Target, the carbon monoxide dehydrogenase subunit CoxG: MEMNGSQHIQAAQAIVWKALLDPAVLKDCVPGCQELTGTTETGFEATVVQRVGPVKATFKGTVTLDQLNEPVGLVLQGEGKGGAAGFAKGNARVTLTPSEEGTVLVYQVEAHIGGKLAQLGSRLIDGFAKKMADDFFQRFKTAVENRPVEA

Starting minibinder: GREEVERRIREKTARLYELIDKLRNRQGDESALMKEFIVVFVSLANLMEENGVPGANEFLDRILKDYREALQ

Computed backbone of the complex, before any changes:
């Protein structure tokens, strides 16, 4: 099943590319991310707290950047552990194309769920995963468009 | 204490069954309901593991079975 989307970002492709590699930007794109430590070369460790009403869940995970093809694209790979409930693995293939008013960012998402959570079924999980990816890249667009212009 | 842990287990369990019912009856935004189910389920599983609750695996598996049966 295809899970893809796009954003039109009002910034030059080089600026968008640099932001994809910036851990401060990436941290801001993950709702509930409390910590993001590491480097683009070694990968990042993340602690994410998700809240719905009075309930929270803490996820521990990793994020790596792979298949870097500057300034055209890369793969974001993630893994998250929900403890006794299971784990999730996913990737987002990102492609950048210049436009007259900025950059078009296209993403394709794959997600796999393991452990007890796998029993929830792929259709609903895929829909949730797509929404998470859409939210991530919407936050990314906002973060890039609000950044000061570099000299 | 044990009484608080048991109360929290009961509250989270009741919420999961409310969410199963809402998903079955299509009462709300499916993505938002699914997010809440995952968050509450993970919270419950970890609460039970952290406190060494006997029979946690079987209890959690029963909830997931009821989920699947309700949504078939």

The site is a largely hydrophobic surface between the target's strands (Q50 to F59, G82 to A85) and its helical stretch from K116 to M132. The binder lays helix 2 along it, with helix 3 beside target K116 to L120. All structures and binding outcomes here are computational estimates, and none has been measured.

Substituted residues belong to the binder, and the residues they contact belong to the target. The reference is the best design so far, initially the starting sequence.

### Design 1

K35->N, V39->Y and V42->F all face the strands. K35 hydrogen bonds to Q50 and touches V52 and F128, V39 meets V52, V55 and K56, and V42 sits against A57, F59, G82 and A85. The set leaves a much weaker predicted binder. No reliable pose emerges, perhaps because two aromatic rings cannot fit where valines sat.

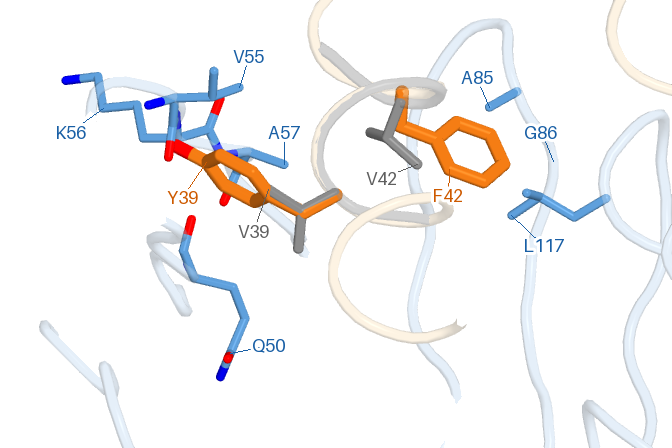
V42->F and V39->Y laid onto the earlier pose near target Q50, V55, A57 and A85, with old side chains gray, new ones orange and target residues blue. Throughout, dashed lines are the polar contacts of just the one model drawn; the text follows the consensus of the predictions, so the two can differ.

### Design 2

S31->I replaces a serine that only grazes F128 and K131, V42->M lengthens the residue facing F59, and Y67->W enlarges a ring that rests on L120 and hydrogen bonds to its backbone. The complex is likely tighter, and this becomes the reference. I31 lies against G127 and F128, M42 reaches L117, and W67 keeps both tyrosine interactions. Extra hydrophobic burial probably outweighs the loss of K35's bond to Q50.

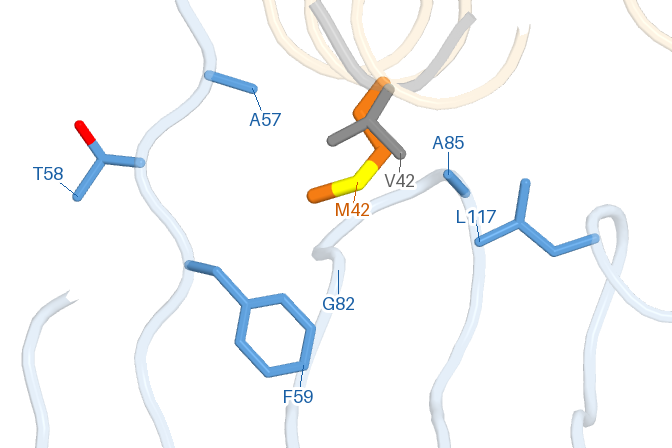
V42->M among target A57, F59, G82, A85 and L117.

### Design 3

I38->A trims a contact with L117 and L120, N57->D changes a residue barely reaching K116, and M42->V and W67->Y restore the original residues by F59 and L120. Predicted affinity slips. D57 gains a salt bridge to K116, but A38 hardly reaches the target and V42 keeps only A57. An exposed ion pair seems poor compensation for lost packing.

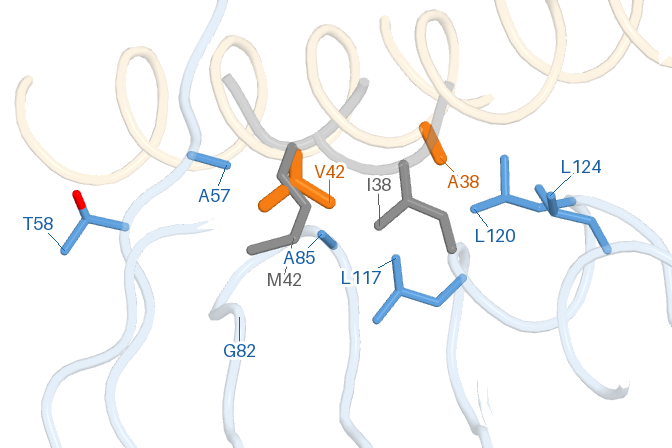
M42->V and I38->A beside target A57, A85, L117 and L120.

### Design 4

K35->Y, E36->D, V39->A and M42->V come together. In the reference, K35 touches F128, E36 touches V52, V39 meets Q50, V52, V55 and K56, and M42 spans A57 to L117. Modelled affinity improves, and all four carry forward into the new reference.

Y35 contacts Q50, F128 and M132 and makes a backbone hydrogen bond with Q50. D36 also bonds to Q50, A39 sits against Q50 and F59, and V42 now reaches F59 and L117. A smaller residue at 39 may let the helix settle closer while tyrosine fills space nearby, though no substitution is tested alone.

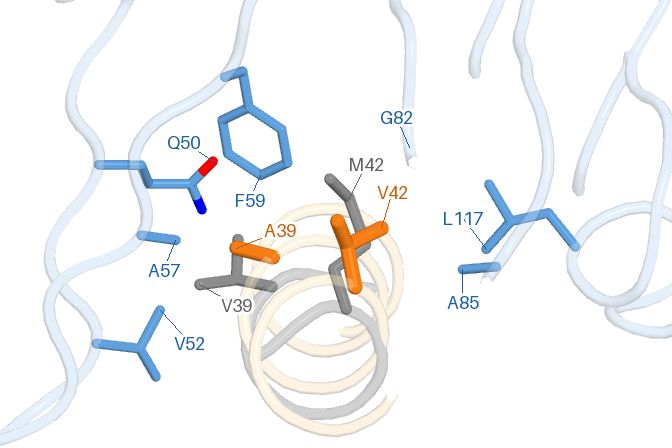
M42->V and V39->A facing target Q50, V52, F59 and L117.

### Design 5

I31->D puts a charge against L124, G127, F128 and K131, while Y35->K, D36->E and A39->V revert the trio around Q50. The result is a weaker predicted binder. D31 makes little contact, both hydrogen bonds to Q50 go, and nothing replaces the tyrosine at M132. Poorer coverage around F128 probably contributes.

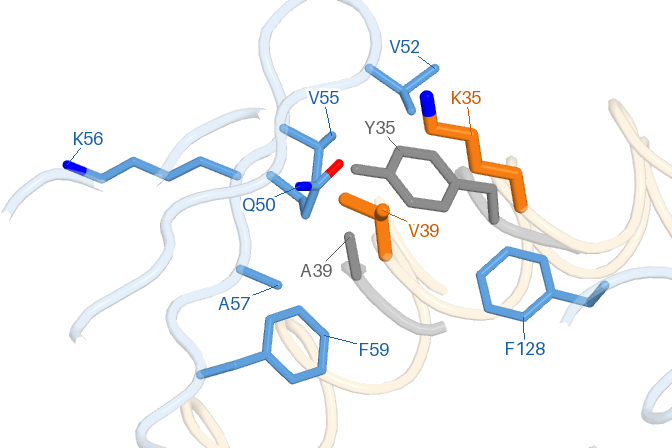
A39->V and Y35->K near target Q50, V52, F59 and F128.

### Design 6

F37->A and L60->V shorten residues touching L120 and K116, respectively. S43->V alters a marginal contact with V55 to A57, and N46->D replaces an amide bonded to the backbone of G82 and A84. The complex is likely far looser. The binder cannot be placed confidently, so explanations are tentative, but aspartate cannot donate hydrogen bonds as asparagine does, and alanine removes a large hydrophobic surface.

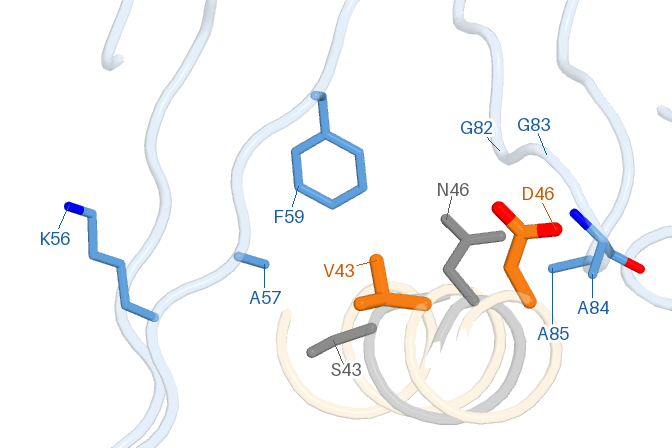
N46->D and S43->V laid onto the earlier pose near target A57, G82 and A84.

### Design 7

This design combines M34->S, A39->Y, F41->E and A45->I. M34 touches L120, L124, I125 and F128, A39 faces Q50 and F59, F41 covers A85, K116 and L117, and A45 meets A84 and A85. Computed affinity falls sharply. As with the earlier Y39 design, no dependable pose appears. Crowding at the alanine positions and polar groups at the greasy ones are both plausible causes.

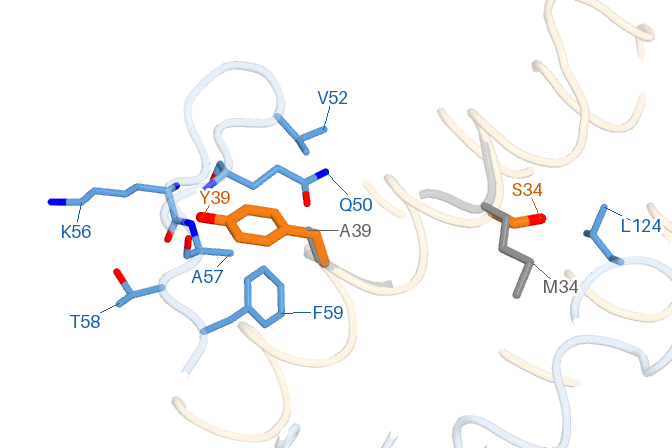
A39->Y and M34->S laid onto the earlier pose near target Q50, F59 and L124.

### Design 8

I31->D again targets the residue over F128, now with D36->E at the Q50 hydrogen bond and V40->T against V52 and V55. Predicted affinity is badly compromised. D31 forms a salt bridge with K131 and still touches F128, but E36 loses Q50 and T40 has no stable contact. The new charge pair apparently cannot replace what is lost.

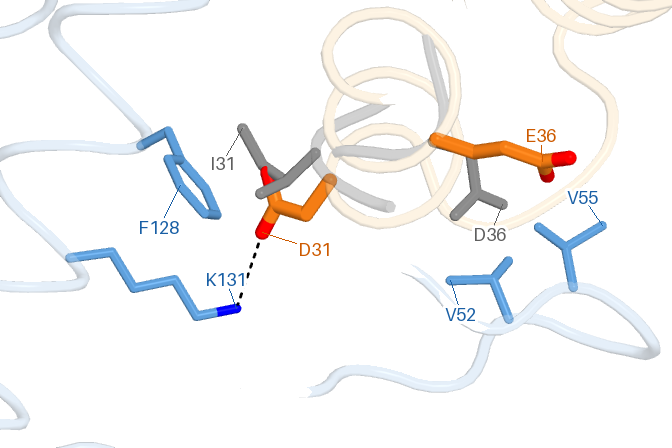
I31->D and D36->E near target V52, F128 and K131, with the old binder laid onto the new pose.

### Design 9

V42->T adds a hydroxyl against F59, G82, A85 and L117, A45->E adds a charge beside A84 and A85, and D61->E lengthens K116's salt bridge partner. These leave a far weaker binder in the model. E45 bonds to the backbone of A84 and A85, but binder N46 loses its bond to A84, T42 loses A85 and L117, and the salt bridge disappears. Burying polar groups here is probably costly.

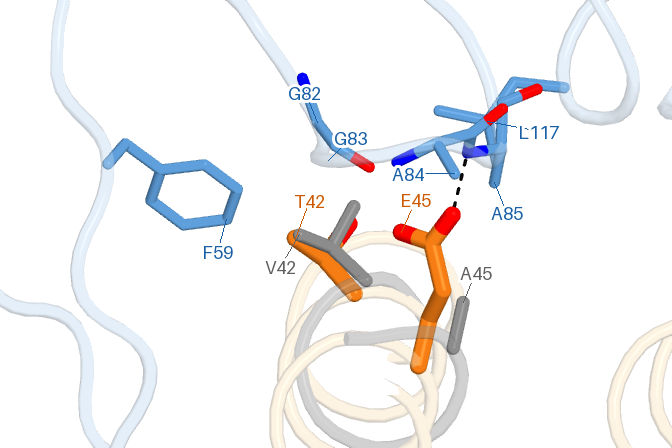
V42->T and A45->E against target F59, G82, A84 and A85.

### Design 10

M34->L changes the residue spanning L120 to F128, V42->Y enlarges the one facing F59, and W67->V removes the ring on L120 and L124. The complex is likely much looser. L34 retains only L124, and V67 scarcely reaches L120. Y42 bonds to the K81 backbone but gives up A85 and L117, suggesting that the ring does not fit the valine's space.

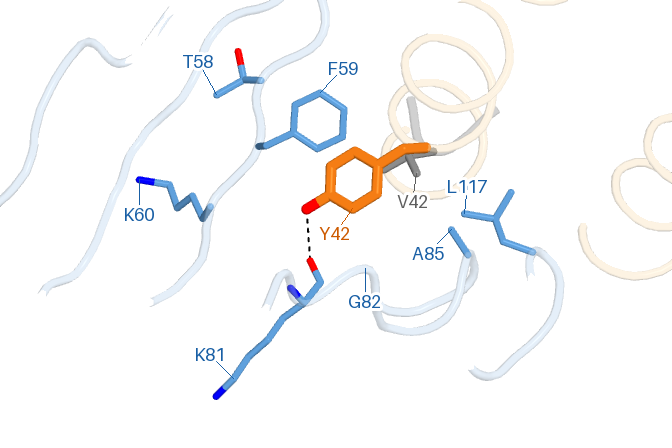
V42->Y near target F59, K81, G82 and L117.

### Design 11

I38->A shrinks a contact with L117, L120 and F128, and A39->V enlarges one with Q50 and F59. W67->Y changes the ring on L120 and L124, while F59->Y affects the binder's own F59, which has no steady target contact. Expected affinity drops steeply. A38 hardly touches the target, V39 loses target F59, and Y67 loses L124. As in design 3, a cavity at 38 is a likely contributor.

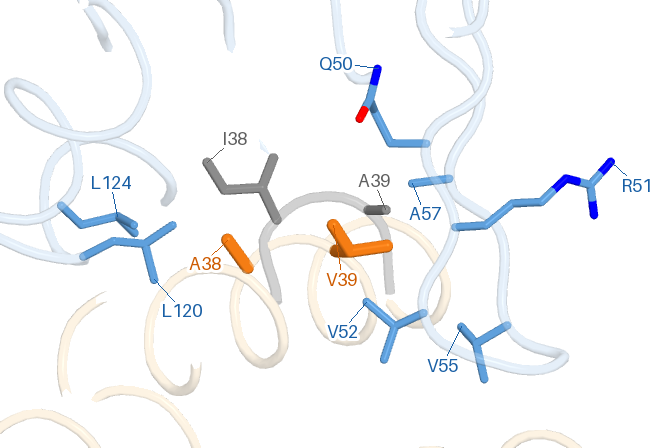
A39->V and I38->A near target Q50, V52, L120 and L124.

### Design 12

Y35->P, F37->L, A45->K and L64->F replace residues that respectively touch Q50, F128 and M132; L120; A84 and A85; and K116 and Q119. Modelled affinity is greatly reduced. F64 adds L117 and L120, but L37 and K45 make no lasting contact and P35 loses M132. Proline may also distort helix 2.

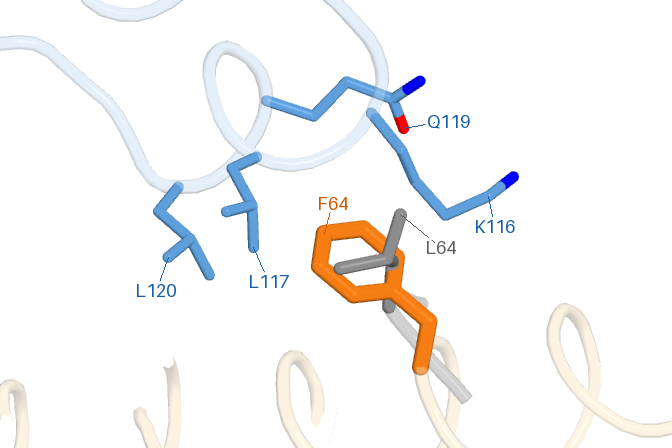
L64->F beside target K116, L117, Q119 and L120.

### Design 13

T13->V lies away from the target, M34->I faces L120 to F128, D36->E changes a Q50 partner, and N57->E sits just within reach of K116. The combination leaves a weaker predicted binder. I34 keeps the methionine's partners and E57 pairs with K116, but E36 again misses Q50. Aspartate's shorter reach seems to suit that bond.

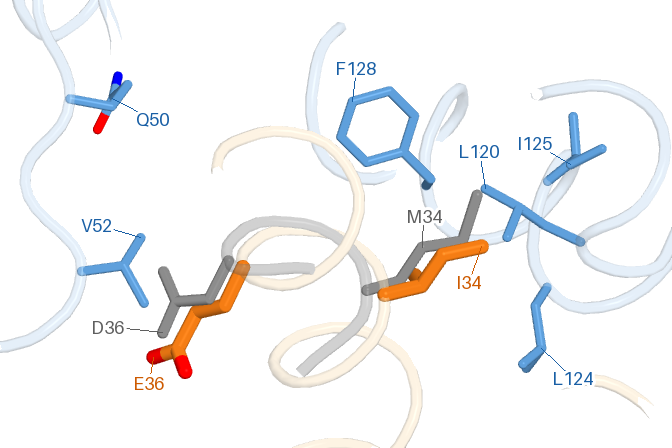
M34->I and D36->E near target Q50, V52, L124 and F128.

### Design 14

I31->R puts a long charged chain over F128, V40->A trims the contact with V52 and V55, and L64->I reshapes the one with K116 and Q119. The complex is likely far looser. I64 adds L120, but R31 and A40 only brush the target, and binder V42 loses G82 and A85. Helix 2 probably sits less snugly.

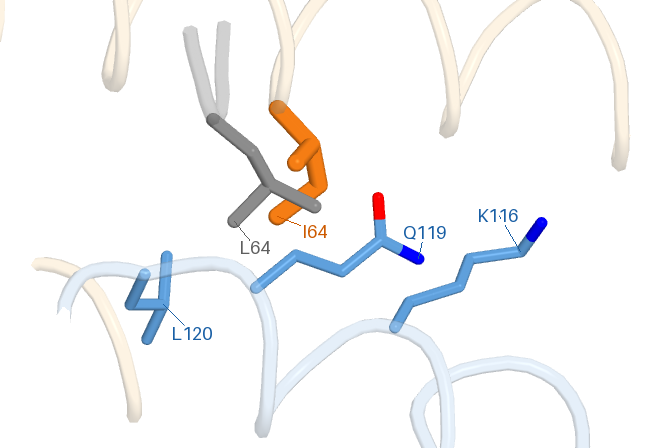
L64->I next to target K116, Q119 and L120.

### Design 15

V42->I enlarges the residue facing F59, and N46->L removes the amide bonded to G82 and A84. D61->Q neutralizes K116's partner, while L64->R adds a charge by K116 and Q119. Predicted affinity plunges. The binder shifts, with I42 leaving F59, L46 making no hydrogen bonds and Q61 losing contact. The polar anchors may help hold the helices in register.

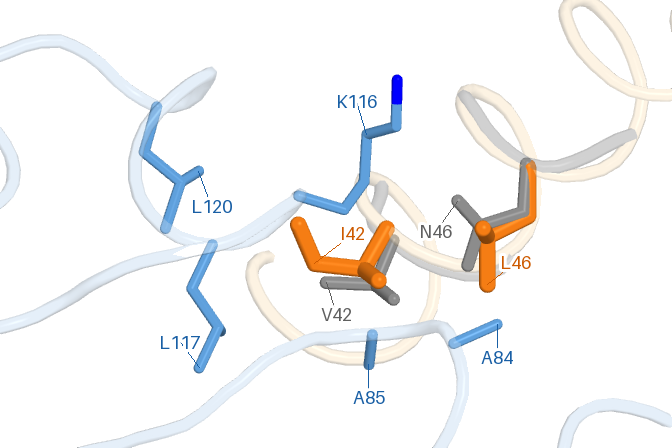
V42->I and N46->L near target A84, A85, K116 and L117, with the old binder laid onto the new pose.

### Design 16

R15->F changes a helix 1 contact with P54, and E30->G removes R123's salt bridge partner. A39->S adds a hydroxyl by Q50 and F59, and N46->S shortens the link to G82 and A84. Computed affinity is compromised. F15 spreads over V52 to P54 and S39 bonds to Q50, but G30 and S46 barely reach the target. Their lost polar interactions probably outweigh those gains.

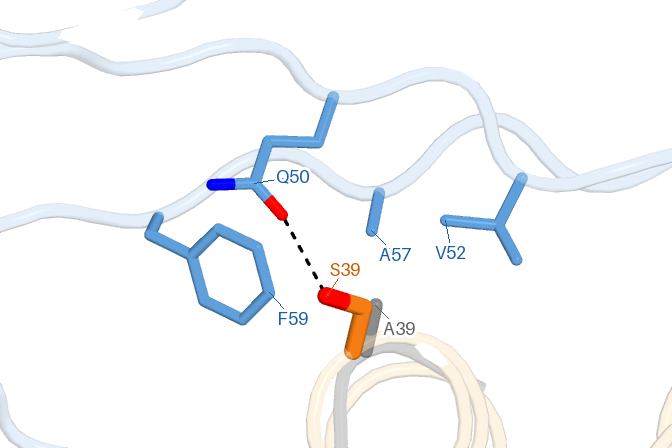
A39->S facing target Q50, V52, A57 and F59.

### What the target wants

Design 4 is the best overall, with a confidently modelled interface and far better predicted binding than the start. It carries S31->I, K35->Y, E36->D, V39->A and Y67->W.

Final sequence: GREEVERRIREKTARLYELIDKLRNRQGDEIALMYDFIAVFVSLANLMEENGVPGANEFLDRILKDWREALQ

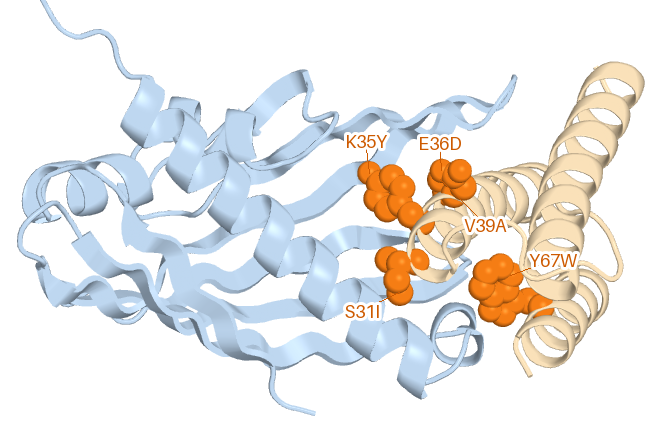
The final complex, with the target pale blue, the binder pale orange and side chains differing from the start as orange spheres.

Because substitutions came in groups, preferences at single positions are inferences. The predictions favor a continuous hydrophobic face on helix 2, with binder I31, M34, Y35, F37, I38 and F41 covering the target's helical side from L117 to M132, supported by W67 on helix 3. Toward the strands, they favor compact nonpolar residues: alanine at 39 and 45, valine at 40, and valine or flexible methionine at 42.

Around that core, the favored polar links are binder D36 to target Q50, N46 to the backbone of G82 and A84, E30 to R123, and D61 to K116. The predictions argue against aromatics at 39 or 42, charges at 31, 41 or 45, truncating 37 or 38, and trading hydrophobic packing for an extra salt bridge.